The starting design was an antibody Fv set against a regulatory protein from Frankia. All structures and binding outcomes here were predicted by computer, and none was measured.

Target sequence: MRVIPVNETLLTNVVAVSTATPDVDLDGKPKANRDGLPVHVVQVAVTYNGDASLLKVKVAGEPPKVSVGVPVALVGLTGTQWAMTDRHGISWSAREIRPLPAAPPPAAPPAGKN

Starting design: VH: QVQLQQSDAELVKPGASVKISCKASGYTYTNYIIHWVKQKPEQGLEWIGYILVLNGFTKYNEKFKGKATLTADKSSSTAYMQLNSLTSEDSAVYFCKMNPLFYWGQGTTLTVSS VL: DIVMTQSQKFMSTSLGNRVSVTCKASQNVYFNVAWFQQKPGQSPKTLIYSADDRNSGVPDRFTGSGSGTDFTLTINNVQSEDLAEYFCQQEYGNPFTFGGGTKLEIK

Backbone model:
């Protein structure tokens, strides 16, 4: 299985840490997908089982309207395995990166230290 | 009611270092970003960088790499900015700003006396 | 660096009028512009983010518009408390640069 669907509902603390910027090749030229749509990248912080990670998530089409620090939903998140002669990794893509409302929570007592 | 409380004004000699704090109260989550912004009298605003409090991820304005170091203590909901090798050019008011929600600290005035 | 230009450094108006503060980016920043209000001796307040999204608690007489390179903050029905300096900022490219500011005076 080259393209692996992710259960994004198990991710917590899903936050954009960049705005959407063009995905570029080594020469700095904007990339498009096979349908000719422009590809954008958003760097997203996620947590799973207490482990925090930073993902570079690609999305095709119009750049999502996200700002730094905004909670987001990663809709249709997939990992694509890639391999070269001496290295391998995962490329992350989403069908949509949707900004979520940042309503303030009710005030709470300060949490205990540690 | 969310509030960002910054540390008191500082008067320091050239060559010293200073560490400015920004404590978030009334907000029980740690998946927020603290930006740091410099304002000199009669001058515009300069973005220094940000830190994601949850995991310590930072992004810097290249102009401030080596000058500023951003850290955070998620257990106390406090972000820090250390400024090194101070000169008169570092005399300014420094603000912290939370994303999302967009709260601003009250500012910390730094005076580097000759 | 992306340069954000606010061509009007000073503007003067009367109570109840409509004013527009403009900001031009040196390159396409899409919708990644925020607007701030700073009153003398105070910290800035965020009015608008993502070009046209109003921050919580900001009166609806403040509106943001534009995309790409040209952005506008419009203040309808100007009130005496709107005496302030207004800044734009782009969050598209590092570093996240600010405009030079526009001081609004009320006659």
């Amino acid at each position: 299985m080259r393209v692996i669907p992710v259960n994004e509902t198990l991710l917590t603390n899903v936050v954009a840490v960049s705005t959407a910027t063009p995905d570029v090749d080594l020469d700095g030229k904007p990339k498009a997908n096979r349908d000719g749509l422009p590809v954008h990248v958003v760097q997203v912080a996620v947590t799973y089982n207490g482990d925090a990670s930073l993902l570079k998530v690609k999305v095709a089409g119009e750049p999502p309207k996200v700002s730094v620090g905004v909670p987001v939903a990663l809709v249709g998140l997939t990992g694509t395995q890639w391999a070269m002669t001496d290295r391998h990794g995962i490329s992350w893509s989403a069908r949509e990166i949707r900004p979520l409302p940042a309503a303030p929570p009710p005030a709470a007592p300060p949490a205990g230290k540690n | 009611q969310v509030q960002l409380q910054q540390s008191d004004a500082e008067l320091v000699k050239p060559g010293a270092s200073v560490k400015i704090s920004c404590k978030a109260s009334g907000y029980t989550y740690t998946n927020y970003i603290i930006h740091w912004v410099k304002q000199k009298p009669e001058q515009g605003l300069e973005w220094i960088g940000y830190i994601l409090v949850l995991n310590g991820f930072t992004k810097y304005n290249e102009k401030f790499k080596g000058k500023a170091t951003l850290t955070a203590d998620k257990s106390s909901s406090t972000a820090y900015m250390q400024l090194n090798s101070l000169t008169s050019e570092d005399s300014a008011v420094y603000f912290c700003k939370m994303n999302p929600l967009f709260y601003w600290g009250q500012g910390t005035t730094l005076t580097v006396s000759s | 660096d992306i340069v954000m230009t606010q061509s009007q450094k000073f503007m003067s108006t009367s109570l109840g009028n409509r004013v527009s503060v403009t900001c031009k980016a040196s390159q396409n920043v899409y919708f990644n512009v925020a607007w701030f209000q700073q009153k003398p001796g105070q910290s800035p307040k965020t009015l608008i983010y993502s070009a046209d999204d109003r921050n919580s608690g900001v009166p609806d007489r403040f509106t943001g518009s534009g995309s790409g390179t040209d952005f506008t903050l419009t203040i309808n029905n100007v009130q005496s408390e709107d005496l302030a300096e207004y800044f734009c900022q782009q969050e598209y490219g590092n570093p996240f640069t600010f405009g030079g500011g526009t001081k609004l005076e009320i006659k």

With residues numbered sequentially along each chain, the heavy-chain loops lay across target Asn13, Val15, Val17, Ala52, Leu54, Val68 and Gly69 and reached the proline-rich tail. The light-chain loops met target Thr19, Thr21, Pro22, Pro63 to Lys65, and Val68, with light-chain Asp52 and Asp53 forming salt bridges to the lysine.

## Variant 1

Heavy-chain p.Phe102Gly/light-chain p.Phe31Gln replaced two aromatic residues. The first, in CDR-H3, had no stable target contact; the second, in CDR-L1, rested on target Pro63, Pro64 and Lys65. With both replacements, predicted engagement was enhanced, and this became the working design. Gln31 kept only the lysine contact, and Gly102 made none. A polar amide may suit a lysine neighbor better than a ring, but neither replacement was tested alone.

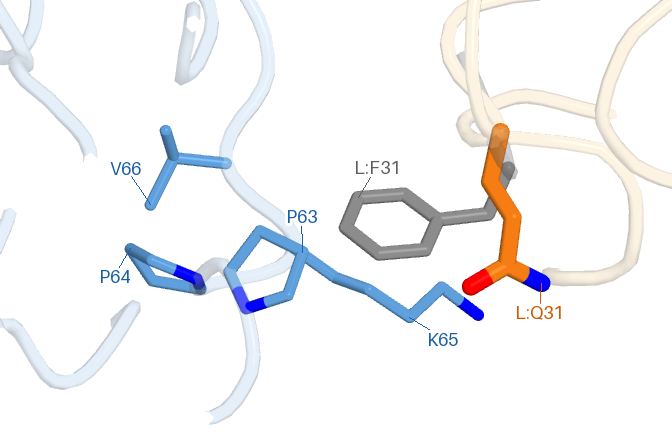
Light-chain p.Phe31Gln, with the old side chain gray, the new one orange and target Pro63 to Val66 blue. Dashes in these pictures mark polar contacts in a single prediction; the discussion ignores those that don't recur across predictions.

## Variant 2

Light-chain p.Tyr30Leu changed a CDR-L1 residue that now lay against target Pro22. The variant was predicted to be the stronger binder and became the working design. Leu30 met target Pro63 instead, while light-chain Glu91 took over from heavy-chain Ile33 in touching target Val68. A compact aliphatic side chain may fit better beside these prolines.

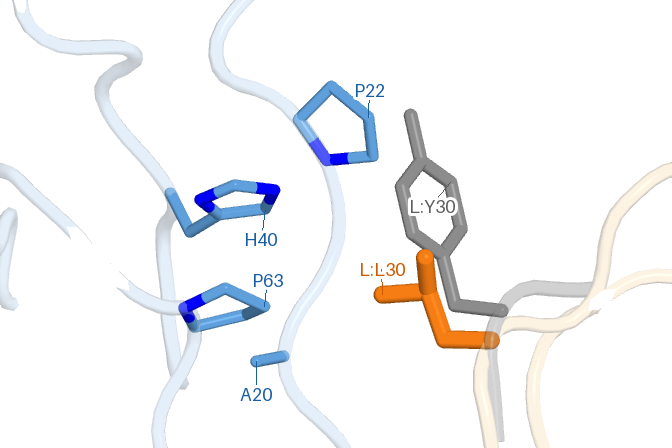
Light-chain p.Tyr30Leu with target Ala20, Pro22, His40 and Pro63.

## Variant 3

Heavy-chain p.Ile33Phe enlarged a CDR-H1 residue seated against target Val17 and Gly69. The modelled complex showed greatly impaired binding, and Ile33 stayed. The variant could not be placed reliably on the target, possibly because the ring was too bulky for the space isoleucine filled.

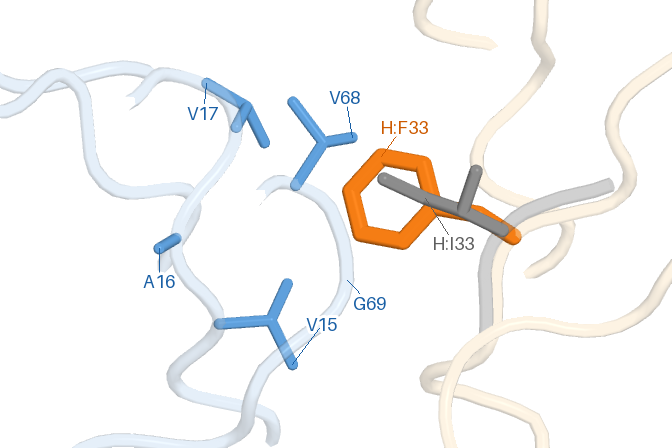
Heavy-chain p.Ile33Phe with target Val15 to Val17, Val68 and Gly69.

## Variant 4

Heavy-chain p.Ile33Tyr/light-chain p.Asn32Asp altered the same isoleucine and an asparagine touching target Thr19. The predicted outcome was a large loss of affinity, and both were dropped. No dependable binding arrangement emerged. Crowding by a ring would again fit, leaving the aspartate's effect unknown.

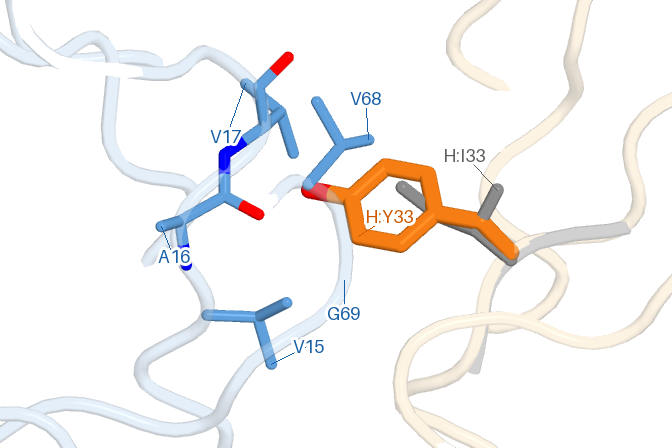
Heavy-chain p.Ile33Tyr, laid onto the earlier design's pose, with target Val15 to Val17, Val68 and Gly69.

## Variant 5

Heavy-chain p.Tyr27Lys/p.Asn99Arg added two positive charges. Tyr27 had touched target Pro105, and Asn99 had hydrogen-bonded to the backbone of target Val68. Relative to the working design, the pair was predicted to disfavor complex formation and was not kept. Lys27 met target Pro106, while Arg99 hydrogen-bonded to target Ser67 and touched Gly69. Heavy-chain Ile33 shifted from target Val17 to Val68, suggesting that the new contacts disturbed nearby packing.

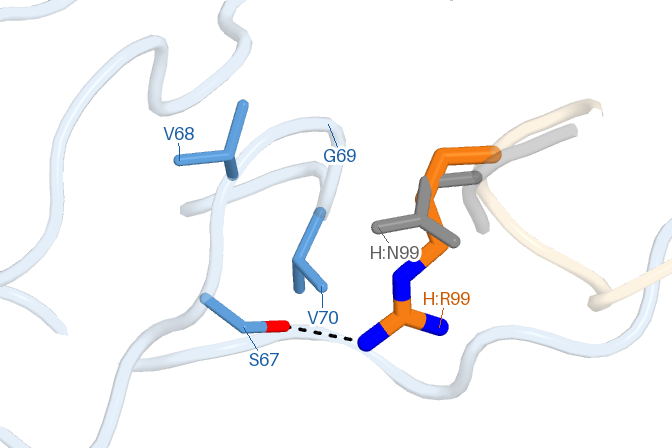
Heavy-chain p.Asn99Arg with target Ser67 to Val70.

## Variant 6

Heavy-chain p.Gly102Leu/light-chain p.Ser56Asn changed two residues without lasting target contacts. Modelled against the target, the variant showed essentially no change in affinity, so the working design stood. Neither new side chain engaged the target, which probably explained the tolerance despite some shifted contacts elsewhere.

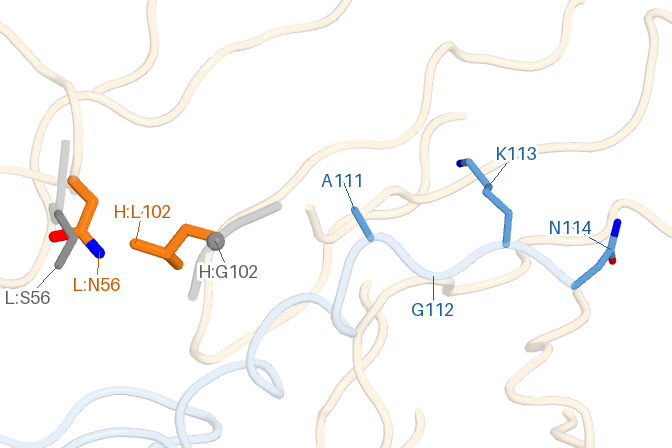
Heavy-chain p.Gly102Leu/light-chain p.Ser56Asn with target Ala111 to Asn114.

## Variant 7

Heavy-chain p.Gly102Asn/light-chain p.Asp53Ser replaced that same glycine and an aspartate paired with target Lys65. Predicted engagement was largely preserved, and the variant was not adopted. Asn102 remained free, Ser53 only grazed the lysine, and light-chain Ser50 lost its hydrogen bond to it. The remaining salt bridge from light-chain Asp52 may have sufficed.

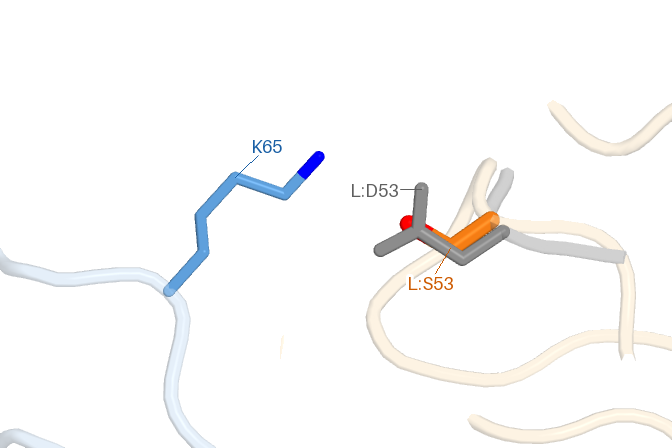
Light-chain p.Asp53Ser with target Lys65.

## Variant 8

Heavy-chain p.Asn55Ser/light-chain p.Gln31Pro changed residues resting on target Ala52 and Lys65, respectively. The variant was predicted to bind about as well as the working design, which was retained. Both contacts became marginal, while heavy-chain Phe57 left target Val17 and gained Ala45, Ala52 and Ser53, perhaps compensating.

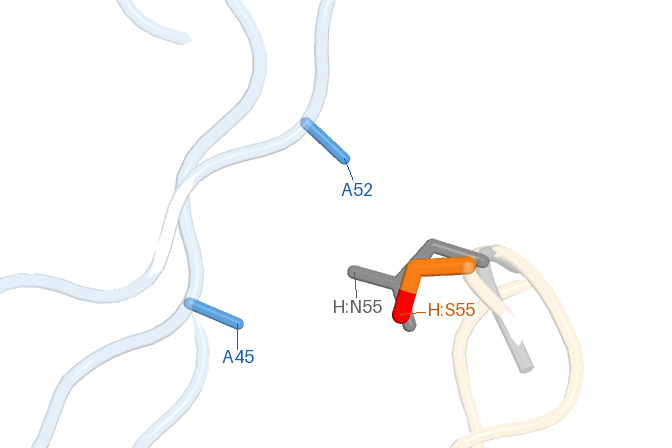
Heavy-chain p.Asn55Ser with target Ala45 and Ala52.

## Variant 9

Heavy-chain p.Asn55Trp put a large ring at the CDR-H2 position touching target Ala52. The modelled complex showed roughly unchanged binding, and Asn55 stayed. Trp55 covered target Ala45 as well as Ala52. With serine also tolerated, side-chain size seemed to matter little here.

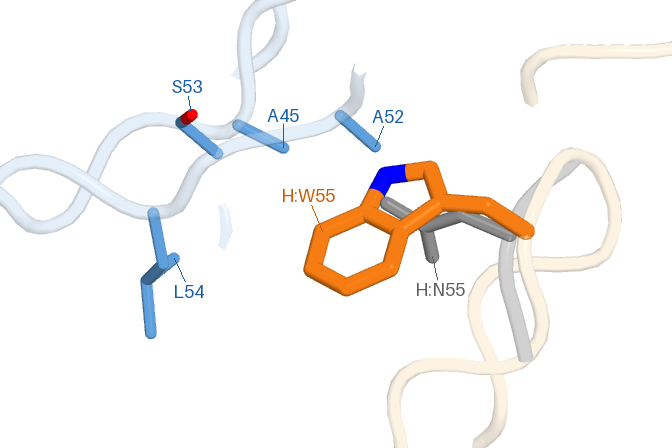
Heavy-chain p.Asn55Trp with target Ala45 and Ala52 to Leu54.

## Variant 10

Heavy-chain p.Asn99Asp/light-chain p.Asn32Ser replaced the asparagine bonded to the backbone of target Val68 and the one touching target Thr19. The predicted outcome was a gain of affinity, making this the working design. Ser32 stayed against Thr19 and added a hydrogen bond to it. Asp99 only brushed target Val68 and Gly69, while heavy-chain Pro100 settled onto Gly69. The small hydroxyl may have suited the threonine, although either replacement could have supplied the gain.

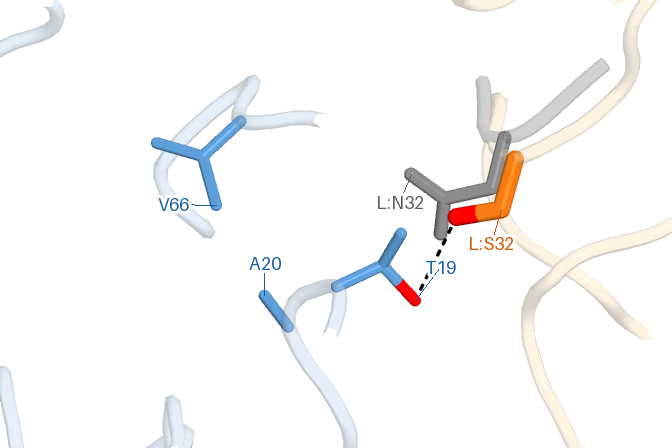
Light-chain p.Asn32Ser with target Thr19, Ala20 and Val66.

## Variant 11

Light-chain p.Ser32Leu/p.Ser50Glu enlarged two serines: Ser32 had hydrogen-bonded to target Thr19, and Ser50 had lain against target Lys65, bonding through its own backbone. The pair was predicted to strongly disfavor complex formation and was discarded. No reliable placement was found. Leucine lacks the hydroxyl, and either larger side chain may have crowded the interface.

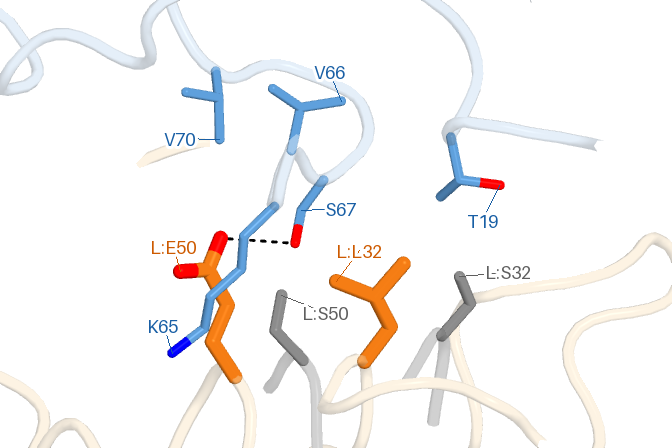
Light-chain p.Ser32Leu/p.Ser50Glu with target Thr19, Lys65 to Ser67, and Val70.

## Variant 12

Heavy-chain p.Phe57Asn/light-chain p.Ser56Phe removed a ring lying on target Leu54 and added one at a position without steady contact. Modelling gave a loss in affinity, and the working design stood. Asn57 scarcely reached Leu54, while light-chain Phe56 and heavy-chain Leu101 met target Pro104. Contact with the tail apparently could not replace the hydrophobic packing on leucine.

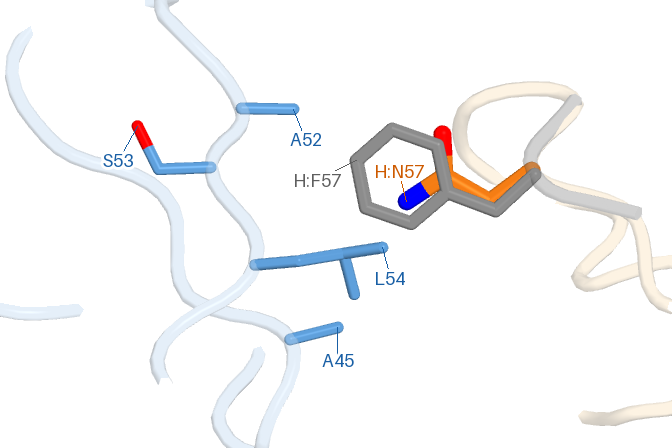
Heavy-chain p.Phe57Asn with target Ala45 and Ala52 to Leu54.

## Variant 13

Heavy-chain p.Leu52Ser/p.Asp99Asn shortened a leucine touching target Val15 and restored asparagine where Asp99 skimmed target Val68 and Gly69. Predicted engagement was impaired, and neither was kept. Asn99 regained its bond to the Val68 backbone, but Ser52 made no stable contact and heavy-chain Pro100 left Gly69. The lost packing plausibly outweighed the recovered hydrogen bond.

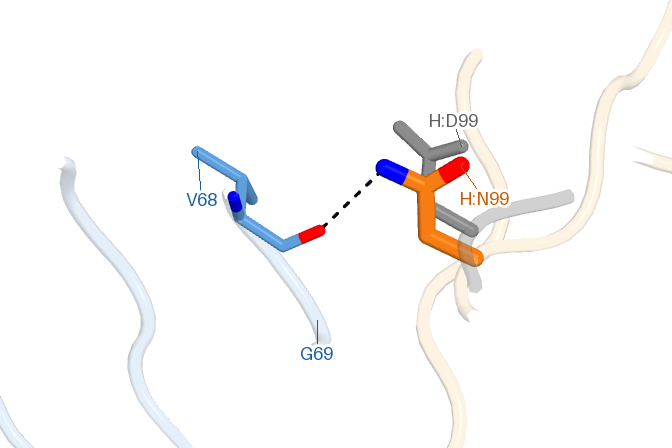
Heavy-chain p.Asp99Asn with target Val68 and Gly69.

## Variant 14

Heavy-chain p.Gly26Gln/p.Pro100Ile changed a glycine just reaching target Lys113 and the proline on target Gly69. The variant was predicted to be the weaker binder and was set aside. Gln26 held no contact, and Ile100 only grazed target Gly69 and Pro71. Proline may have kept CDR-H3 shaped for close approach, though losing glycine's flexibility could also have mattered.

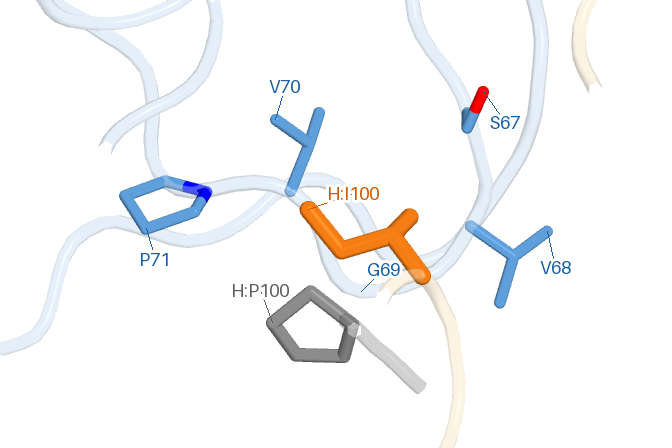
Heavy-chain p.Pro100Ile with target Ser67 to Pro71.

## Variant 15

Heavy-chain p.Tyr50Ile/p.Phe57Thr replaced two CDR-H2 rings. Tyr50 had hydrogen-bonded to the backbone of target Val17 and leaned on Val68, and Phe57 had covered target Leu54. The modelled complex showed severely impaired binding, so both rings stayed. The new residues hardly reached those partners, and heavy-chain Asn31, Leu52 and Pro100 also lost contacts. Heavy-chain Lys59 bonded to Val17 instead, but the pattern suggested a broadly loosened interface.

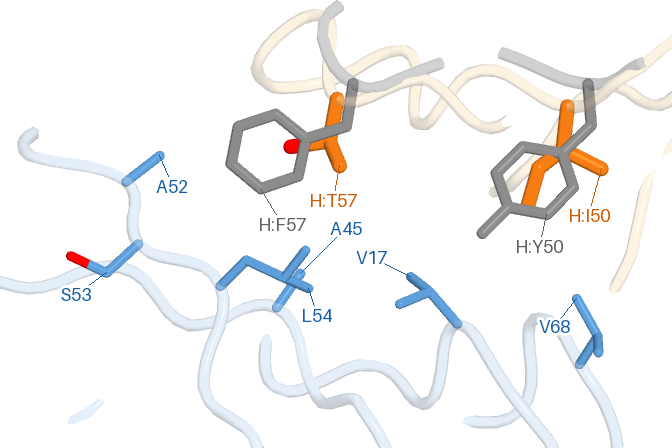
Heavy-chain p.Tyr50Ile/p.Phe57Thr with target Val17, Ala45, Ala52 to Leu54, and Val68.

## Variant 16

Heavy-chain p.Gly26Leu added a side chain at the glycine near target Lys113. The predicted outcome was no clear change in affinity, and Gly26 was retained. Leu26 merely brushed target Pro105 and Pro106. This tolerance pointed toward the proline replacement as the likelier cause of the loss in variant 14.

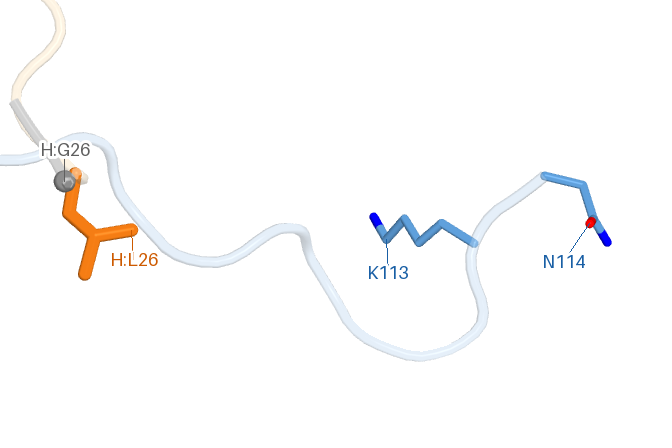
Heavy-chain p.Gly26Leu with target Lys113 and Asn114.

## Variant 17

Heavy-chain p.Asn31Asp/p.Leu54Phe changed two residues touching target Asn13; Asn31 had also bonded to its backbone and met target Val15. The pair was predicted to leave complex formation about the same and was not adopted. Asp31 stayed on Asn13, bonding through its own backbone, while Phe54 had no steady partner. New heavy-chain contacts with target Pro71, Ala102 and Pro104 may have offset the packing lost at Val15.

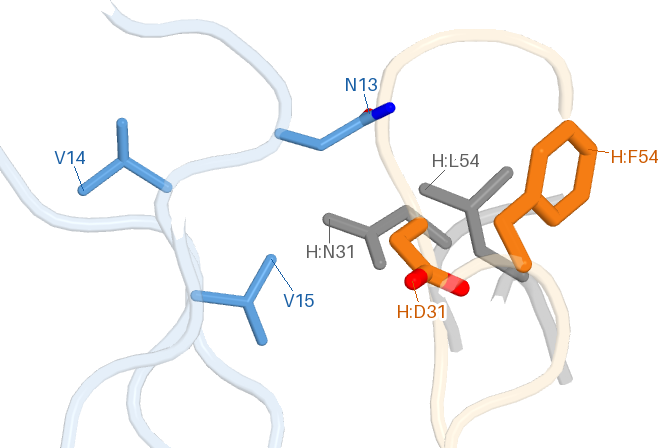
Heavy-chain p.Asn31Asp/p.Leu54Phe with target Asn13 to Val15.

## The final design

Variant 10 was the best overall, with predicted binding far stronger than at the start and a confidently modelled interface. It carried heavy-chain p.Asn99Asp/p.Phe102Gly and light-chain p.Tyr30Leu/p.Phe31Gln/p.Asn32Ser.

Final design: VH: QVQLQQSDAELVKPGASVKISCKASGYTYTNYIIHWVKQKPEQGLEWIGYILVLNGFTKYNEKFKGKATLTADKSSSTAYMQLNSLTSEDSAVYFCKMDPLGYWGQGTTLTVSS VL: DIVMTQSQKFMSTSLGNRVSVTCKASQNVLQSVAWFQQKPGQSPKTLIYSADDRNSGVPDRFTGSGSGTDFTLTINNVQSEDLAEYFCQQEYGNPFTFGGGTKLEIK

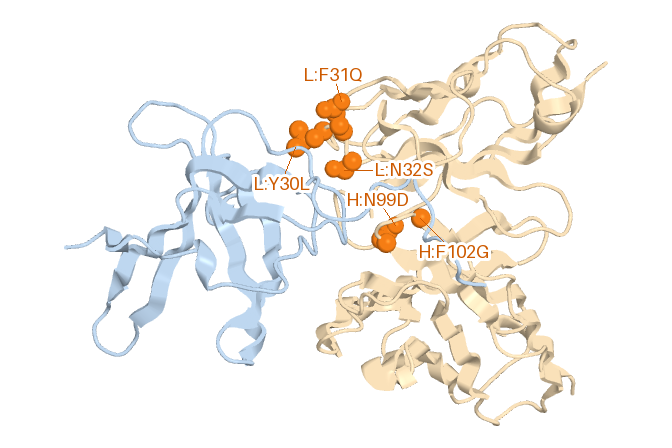
The whole final complex, with the target pale blue, the binder pale orange and side chains differing from the start as orange spheres.

The predictions favored close hydrophobic packing by the heavy chain: Ile33 against target Val17 and Gly69, Leu52 on target Val15, Phe57 on target Leu54, and Pro100 on target Gly69. Heavy-chain Tyr50 combined a ring on target Val68 with a hydrogen bond to the Val17 backbone. In the light chain, they favored aliphatic Leu30 by target Pro63, small, hydrogen-bonding Ser32 at target Thr19, and polar or acidic residues around target Lys65, where one salt bridge appeared sufficient. Heavy-chain Asp99 was retained, though it, like most of these residues, was tested only in paired replacements.

Heavy-chain positions 26 and 55 accepted bulkier side chains without predicted benefit. The predictions argued against a ring at heavy-chain position 33, enlarging light-chain Ser32 and Ser50 together, removing both heavy-chain rings at positions 50 and 57, and trading central packing for contacts with the target's tail.